Tuning a minibinder against an IS200-like transposase domain

The starting design is a 92-residue minibinder that rests three strands and two helices against its target, a bacterial transposase IS200-like domain-containing protein.

Target sequence: MANTYTQLYVHFVFAVQDRTSLIKSSWKDSLYKYISAIINEQGHKPYIINGMMDHIHLLVSMNPKQSPSDLMYHVKRSSSKWINSNRLVMGKFTWQEGFGAFTLDKSQIVCKIDYIKNQQQHHAKKSFREEYLEFLKESEVDYDDRYIFRDV

Starting binder: EKFKSKVEVEGDSVFLLILEKKEDEKDEDGYTMSMMAKDEEDAKEYIEDLKEMIEEAKEEGFDEEFLEFLKFALKGMKEGLKLLKEKKKKKQ

Co-folded model of the target and the binder:
Amino acid sequence: MANTYTQLYVHFVFAVQDRTSLIKSSWKDSLYKYISAIINEQGHKPYIINGMMDHIHLLVSMNPKQSPSDLMYHVKRSSSKWINSNRLVMGKFTWQEGFGAFTLDKSQIVCKIDYIKNQQQHHAKKSFREEYLEFLKESEVDYDDRYIFRDV
Amino acid sequence: EKFKSKVEVEGDSVFLLILEKKEDEKDEDGYTMSMMAKDEEDAKEYIEDLKEMIEEAKEEGFDEEFLEFLKFALKGMKEGLKLLKEKKKKKQ
Repeated sequence: MANTYTQLYVHFVFAVQDRTSLIKSSWKDSLYKYISAIINEQGHKPYIINGMMDHIHLLVSMNPKQSPSDLMYHVKRSSSKWINSNRLVMGKFTWQEGFGAFTLDKSQIVCKIDYIKNQQQHHAKKSFREEYLEFLKESEVDYDDRYIFRDV
Repeated sequence: EKFKSKVEVEGDSVFLLILEKKEDEKDEDGYTMSMMAKDEEDAKEYIEDLKEMIEEAKEEGFDEEFLEFLKFALKGMKEGLKLLKEKKKKKQ
């Protein structure tokens, strides 16, 4: 791939099934390490992972050989299996079907990192659903209200 | 002062985790950043990216806390690279 030159930055968002607040501080660090390893093994470059007890934000510099959909499938499948295998929750942990993915140019990276860093501050003012709807509008993505991440 | 880090080396990889310090260490940390460099060359790329991000953040007027966050990430990745190089020497 010596002749392929890309800048493919993607902001991903995905949530726990039914927005249940299952991701606890005691193992959040280990989960983020595991997800980072998956992204690296798939040939991509993770810049930042952060989130709340019920959802995750990722900023990734993507290798063009894999689609965002395939990456998210690997991330969600492997991480849920890891969570369940290690019995980190009562019952079964499941990610909600679907994800948000929003491309950025290089000039937006610093601002996006700051945004992802400050997730707790954002959600003191705004629900995750409100935040997600704003991303869809800013990206001019058509959506159906019935299939947006639901509040619990 | 506001942040703490964990730098781990596994095989050829560096894992960097940055957490916000709280006055009460028993409180749950609010912020988490993770980066993983798959090898020494990747770690060098992260270091250059972070240097560029710091300069861009200064030019765009981001606050001191965010600048310190990026500088802490840079320091952590530099430490990780150093540990990788030291581990490689011991194997030789």

The binder's third strand, including residues 32 to 36, lies by the target strand running from K45 to N50 and the target helix bearing Y32, K33 and S36. The binder's helices cover target Y47 and a helical surface from V110 to K117.

All structures and effects described here are computed predictions, and none has been checked in the laboratory. Each trial mutates the best design so far, called the parent.

What do S34V and Y46F do together? Predicted binding is stronger. On the third strand, V34 trades serine's hydrogen bond to target S36 for contact with target Y32, K33 and I49, including a backbone hydrogen bond with I49. In the first helix, F46 loses tyrosine's bond to the target P46 backbone but stays against target K45 and Y47. Valine suits strands and nonpolar surroundings, which may help, though either mutation could be responsible. Both are carried forward.

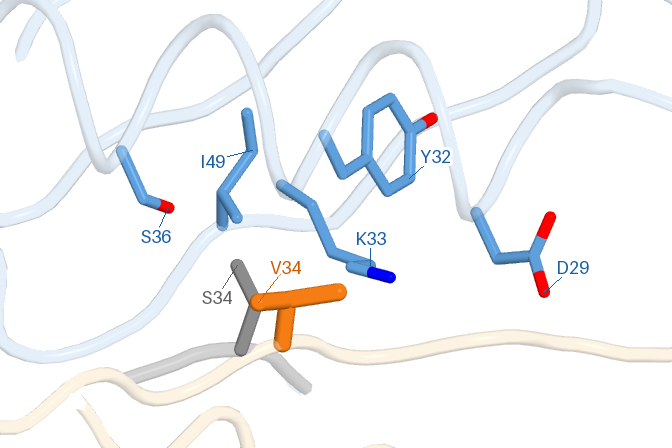
S34V beside target D29, Y32, K33, S36 and I49, with the old side chain gray, the new one orange and target residues blue. Throughout, dashed lines are the polar contacts of just the one model drawn; a bond that most other predictions lack is treated as absent in the text.

What if V34S and F46Y reverse those mutations, alongside G30Y and M35Q? This variant is expected to be a weaker binder. S34 only grazes the patch valine occupied and loses the backbone bond to target I49. Y46 and Q35 form hydrogen bonds to the target backbone, and Y30 reaches target Q120, but these apparently do not compensate.

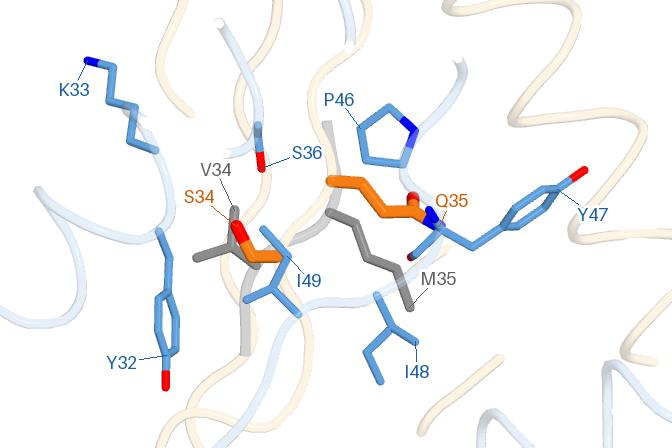
V34S and M35Q near target Y32, K33, S36 and P46 to I49.

How do D29L and V34I fare? They are expected to reduce affinity. I34 still touches target Y32 and K33 but loses I49, so the extra carbon may hold the strands apart. The loop mutation could also matter, since L29 gives up aspartate's contact with target S25 and finds no lasting replacement.

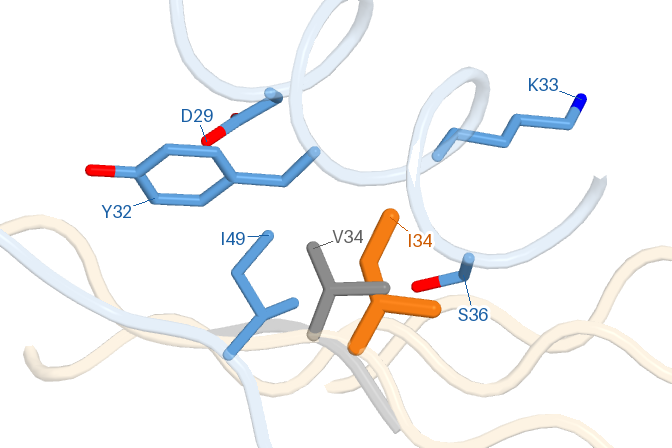
V34I with target Y32, K33, S36 and I49.

What happens with F15N and V34P? Predicted binding is much weaker. N15, on the second strand, touches target K33 as phenylalanine did. P34 sits against target S36, I48 and I49 but no longer pairs with the I49 backbone. Proline lacks the amide hydrogen used in strand pairing, making it the likelier cause.

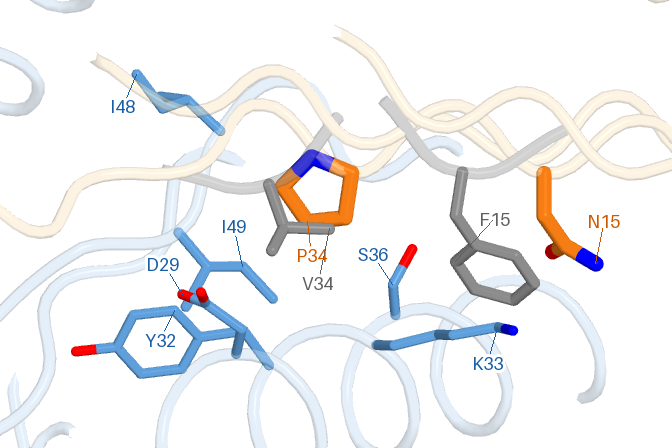
V34P and F15N among target Y32, K33, S36, I48 and I49.

Where does the combination of T32I, V34S, D49E and F66L land? It is inferior to the parent by the score. I32 adds contact with target Y32, and E49 gains a salt bridge to target K45. However, S34 keeps the backbone bond without valine's packing, and L66 in the second helix loses target V110 and I113. Reduced nonpolar coverage at either site may outweigh the gains.

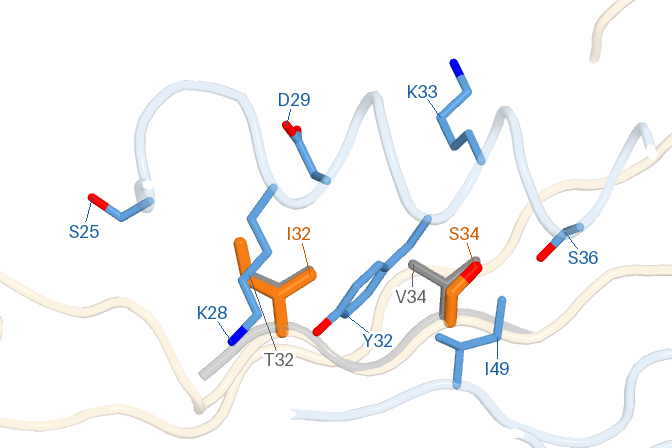
V34S and T32I near target D29, Y32, K33 and I49.

What about Y31P, T32V, V34A and L70F? The predicted effect is strongly negative. A34 retains contact with target I49 but loses the backbone bond, along with target Y32 and K33. Binder residue 31 moves from target Q120 to K117, residue 32 moves from target D29 to Y32, and F70 settles against target I113. The small alanine or a loop stiffened by proline could explain the loss.

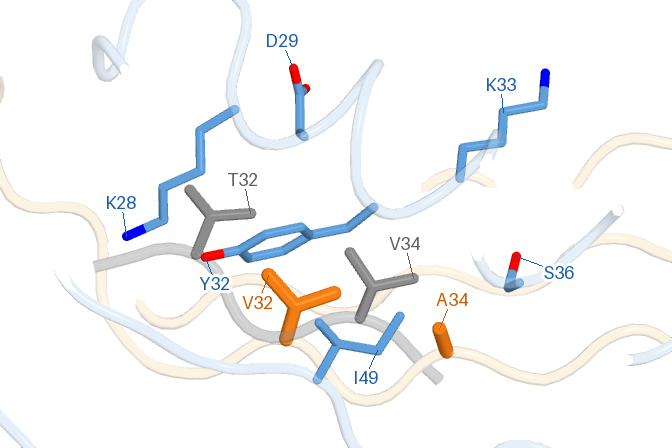
V34A and T32V beside target D29, Y32, K33 and I49.

How does the interface respond to E8Q, V34R, M35I and F62Y? Affinity is expected to fall sharply. R34 forms a salt bridge with target D29 but loses the backbone bond to target I49, while I35 loses methionine's contact with target I48. Q8 replaces a salt bridge to target K33 with a hydrogen bond, and Y62 loses target C111. The new charge pair seems a poor exchange for these contacts.

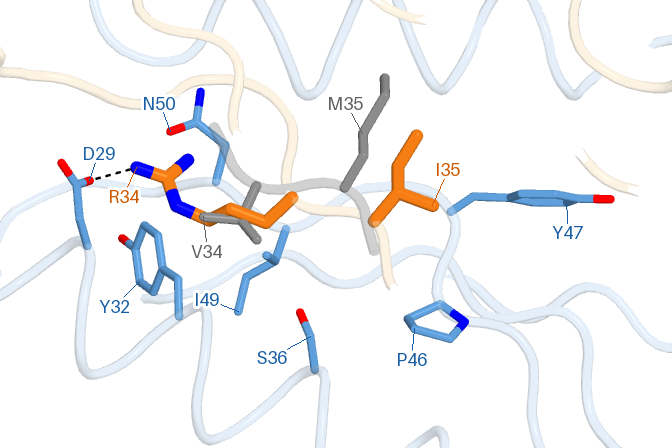
V34R and M35I with target D29, Y32, P46, Y47 and I49.

Do T32Q and E65D make a difference? Predicted binding is about the same, and the parent stays. Residue 32 leaves target D29 to hydrogen-bond with target Q120, while the shorter D65 loses the salt bridge to target K117. The effects may cancel, or both may be small.

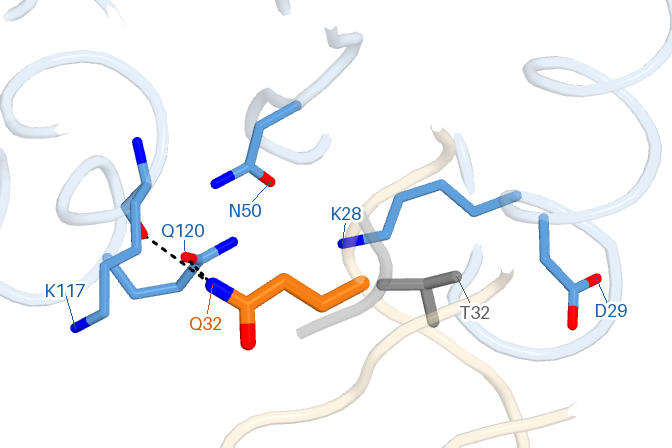
T32Q near target D29, N50, K117 and Q120.

What comes of K38S and F69D? The variant is expected to be a far weaker binder. S38 largely withdraws from target N40. D69 stays against target K117 and even adds a salt bridge to it. Phenylalanine may be more useful covering that lysine's hydrocarbon stem, where a partly buried charge would be costly, though this trial does not separate the mutations.

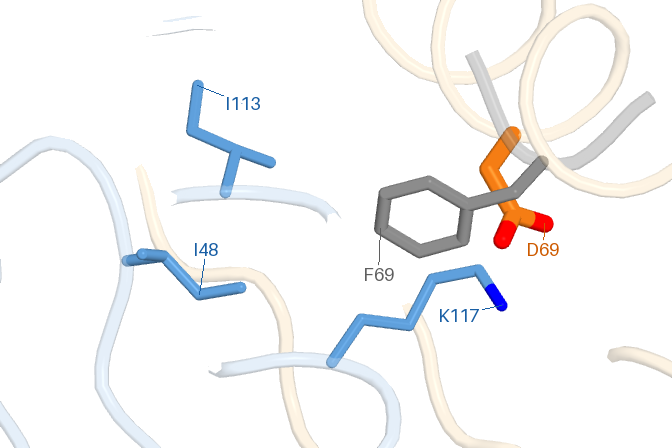
F69D with target I48, I113 and K117.

And F15N, T32M, M36K and E65D? Together they are expected to enhance affinity, and all four enter the new parent. M32 leaves target D29 for N50 and K117. K36 keeps methionine's contacts and adds a backbone hydrogen bond with target P46. N15 still touches target K33, and D65 again loses its salt bridge.

The third strand also appears to shift its pairing. Binder M33 now bonds with the target I49 backbone and M35 with that of target Y47, leaving V34 only lightly engaged. This longer run of pairing plausibly explains the gain, but no single mutation can be credited.

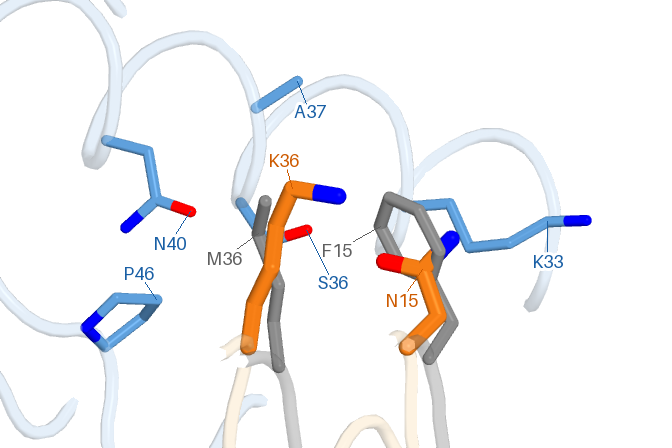
M36K and F15N beside target K33, S36, A37, N40 and P46.

How does this parent take M33L, M35I, D49V and M53F? Predicted binding becomes far weaker. L33 keeps the bond to target I49, and F53 adds contact with target I109. Yet I35 and V49 both lose hydrogen bonds to target Y47, and binder K36 no longer pairs with target P46. Extra nonpolar contact apparently cannot replace those bonds.

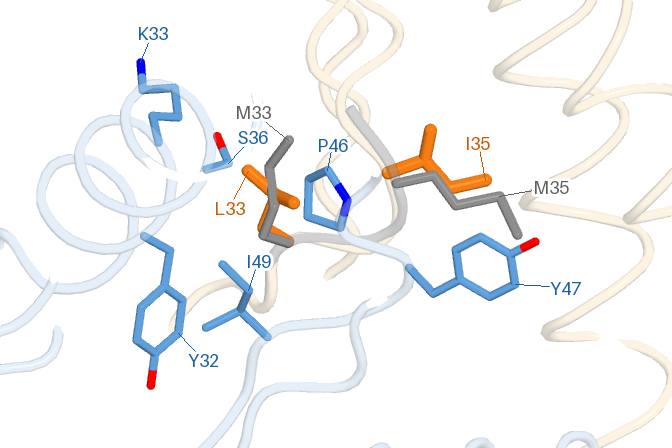
M33L and M35I near target Y32, K33, S36, P46, Y47 and I49.

What is the effect of G30V and M35R? They are expected to reduce affinity greatly. V30 gains contact with target Q120, but R35 brings its positive charge close to target K45, and the backbone bonds to target Y47 and P46 disappear. Repulsion may be loosening this end of the strand.

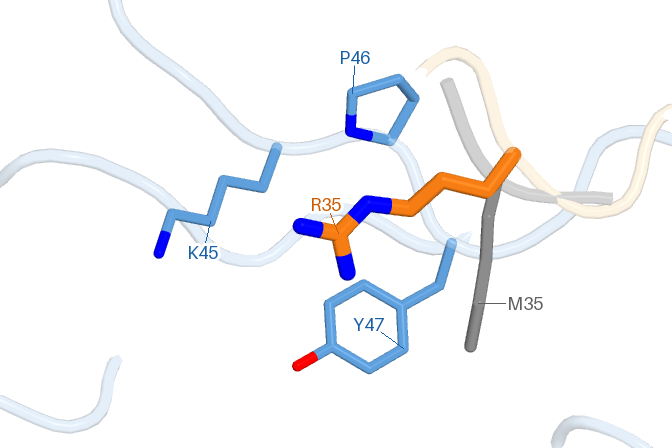
M35R with target K45, P46 and Y47.

What follows from E8K, D29P, M33R and F62I? The result is far inferior by the score. In the parent, E8 forms a salt bridge with target K33, M33 pairs with target I49, F62 covers target V110, C111 and D114, and binder D29 makes little contact. The variant cannot be placed reliably on the target, so its contacts offer no explanation.

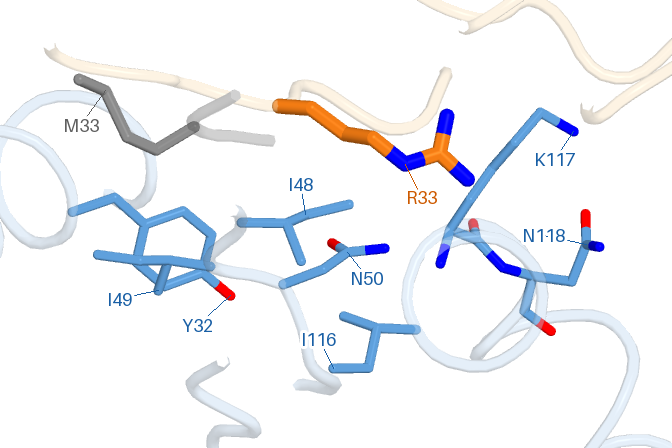
M33R, with the variant overlaid on the parent's pose, near target Y32, I48, I49, N50 and K117.

How do G30K, M32I, V34S and K36M compare with the parent? Their predicted effect is large and negative. I32 loses methionine's hold on target N50 and K117, and M36 exchanges pairing with target P46 for a backbone bond to target N40. S34 hydrogen-bonds to target S36, while K30 finds no stable partner. The strand seems less well anchored at both ends.

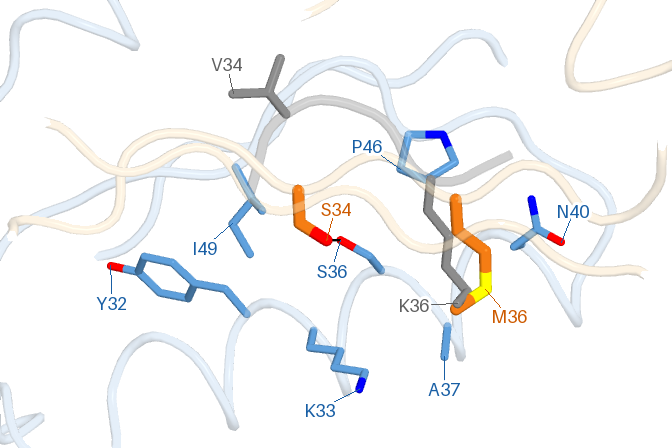
K36M and V34S among target S36, A37, N40, P46 and I49.

What if M35R comes with F66M? Predicted binding is much weaker. R35 again sits near target K45, and pairing with target Y47 and P46 is again lost. M66 keeps target V110, I113 and D114 but loses K117. The repeated pattern points toward arginine, although it is never tried alone.

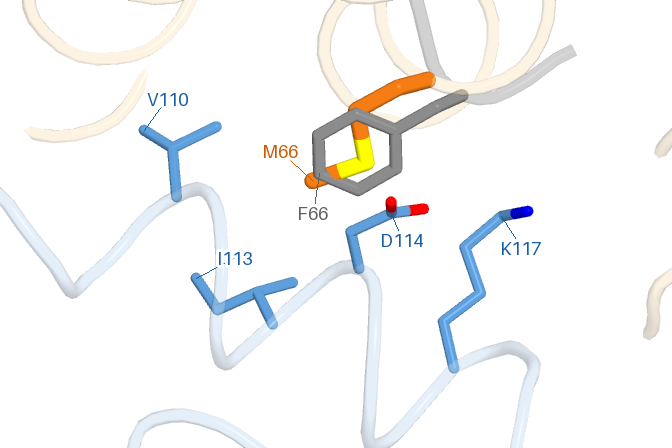
F66M with target V110, I113, D114 and K117.

The best design overall carries F15N, T32M, S34V, M36K, Y46F and E65D. It is expected to be a much stronger binder than the starting design, and its interface is modelled with confidence.

Final binder: EKFKSKVEVEGDSVNLLILEKKEDEKDEDGYMMVMKAKDEEDAKEFIEDLKEMIEEAKEEGFDEDFLEFLKFALKGMKEGLKLLKEKKKKKQ

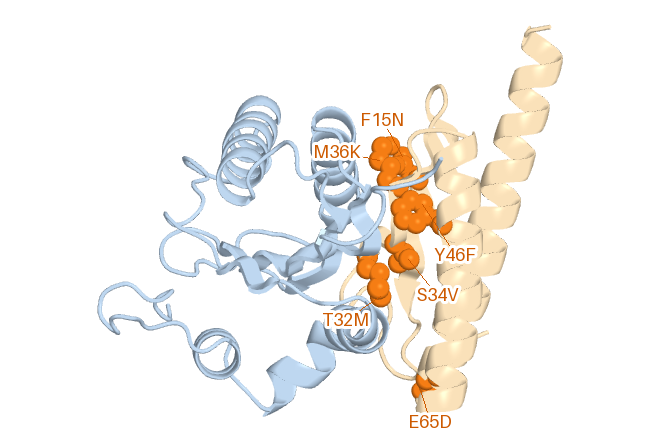
The final complex, with the target pale blue, the binder pale orange and side chains that differ from the start as orange spheres.

Above all, the predictions favor a binder strand that pairs with the backbone of target P46, Y47 and I49. In the best design, binder K36, M35 and M33 supply that pairing, and the long, flexible M32 reaches target N50 and K117. Valine is the favored residue at binder position 34, although every alternative comes with other mutations.

Around the strand, the favored design keeps binder F46 and M53 against target Y47, with binder D49 hydrogen-bonded to it. Aromatic binder residues F62, F66 and F69 cover the target helix from V110 to K117. Acidic binder residues E8, E45 and E52 meet target K33, K45 and K106, while the salt bridge from binder position 65 appears dispensable.

The predictions argue against proline in the pairing strand, positive charge at binder position 35 beside target K45, and replacing the phenylalanines that cover the target helix. They also disfavor gaining a salt bridge at the expense of backbone pairing or nonpolar packing.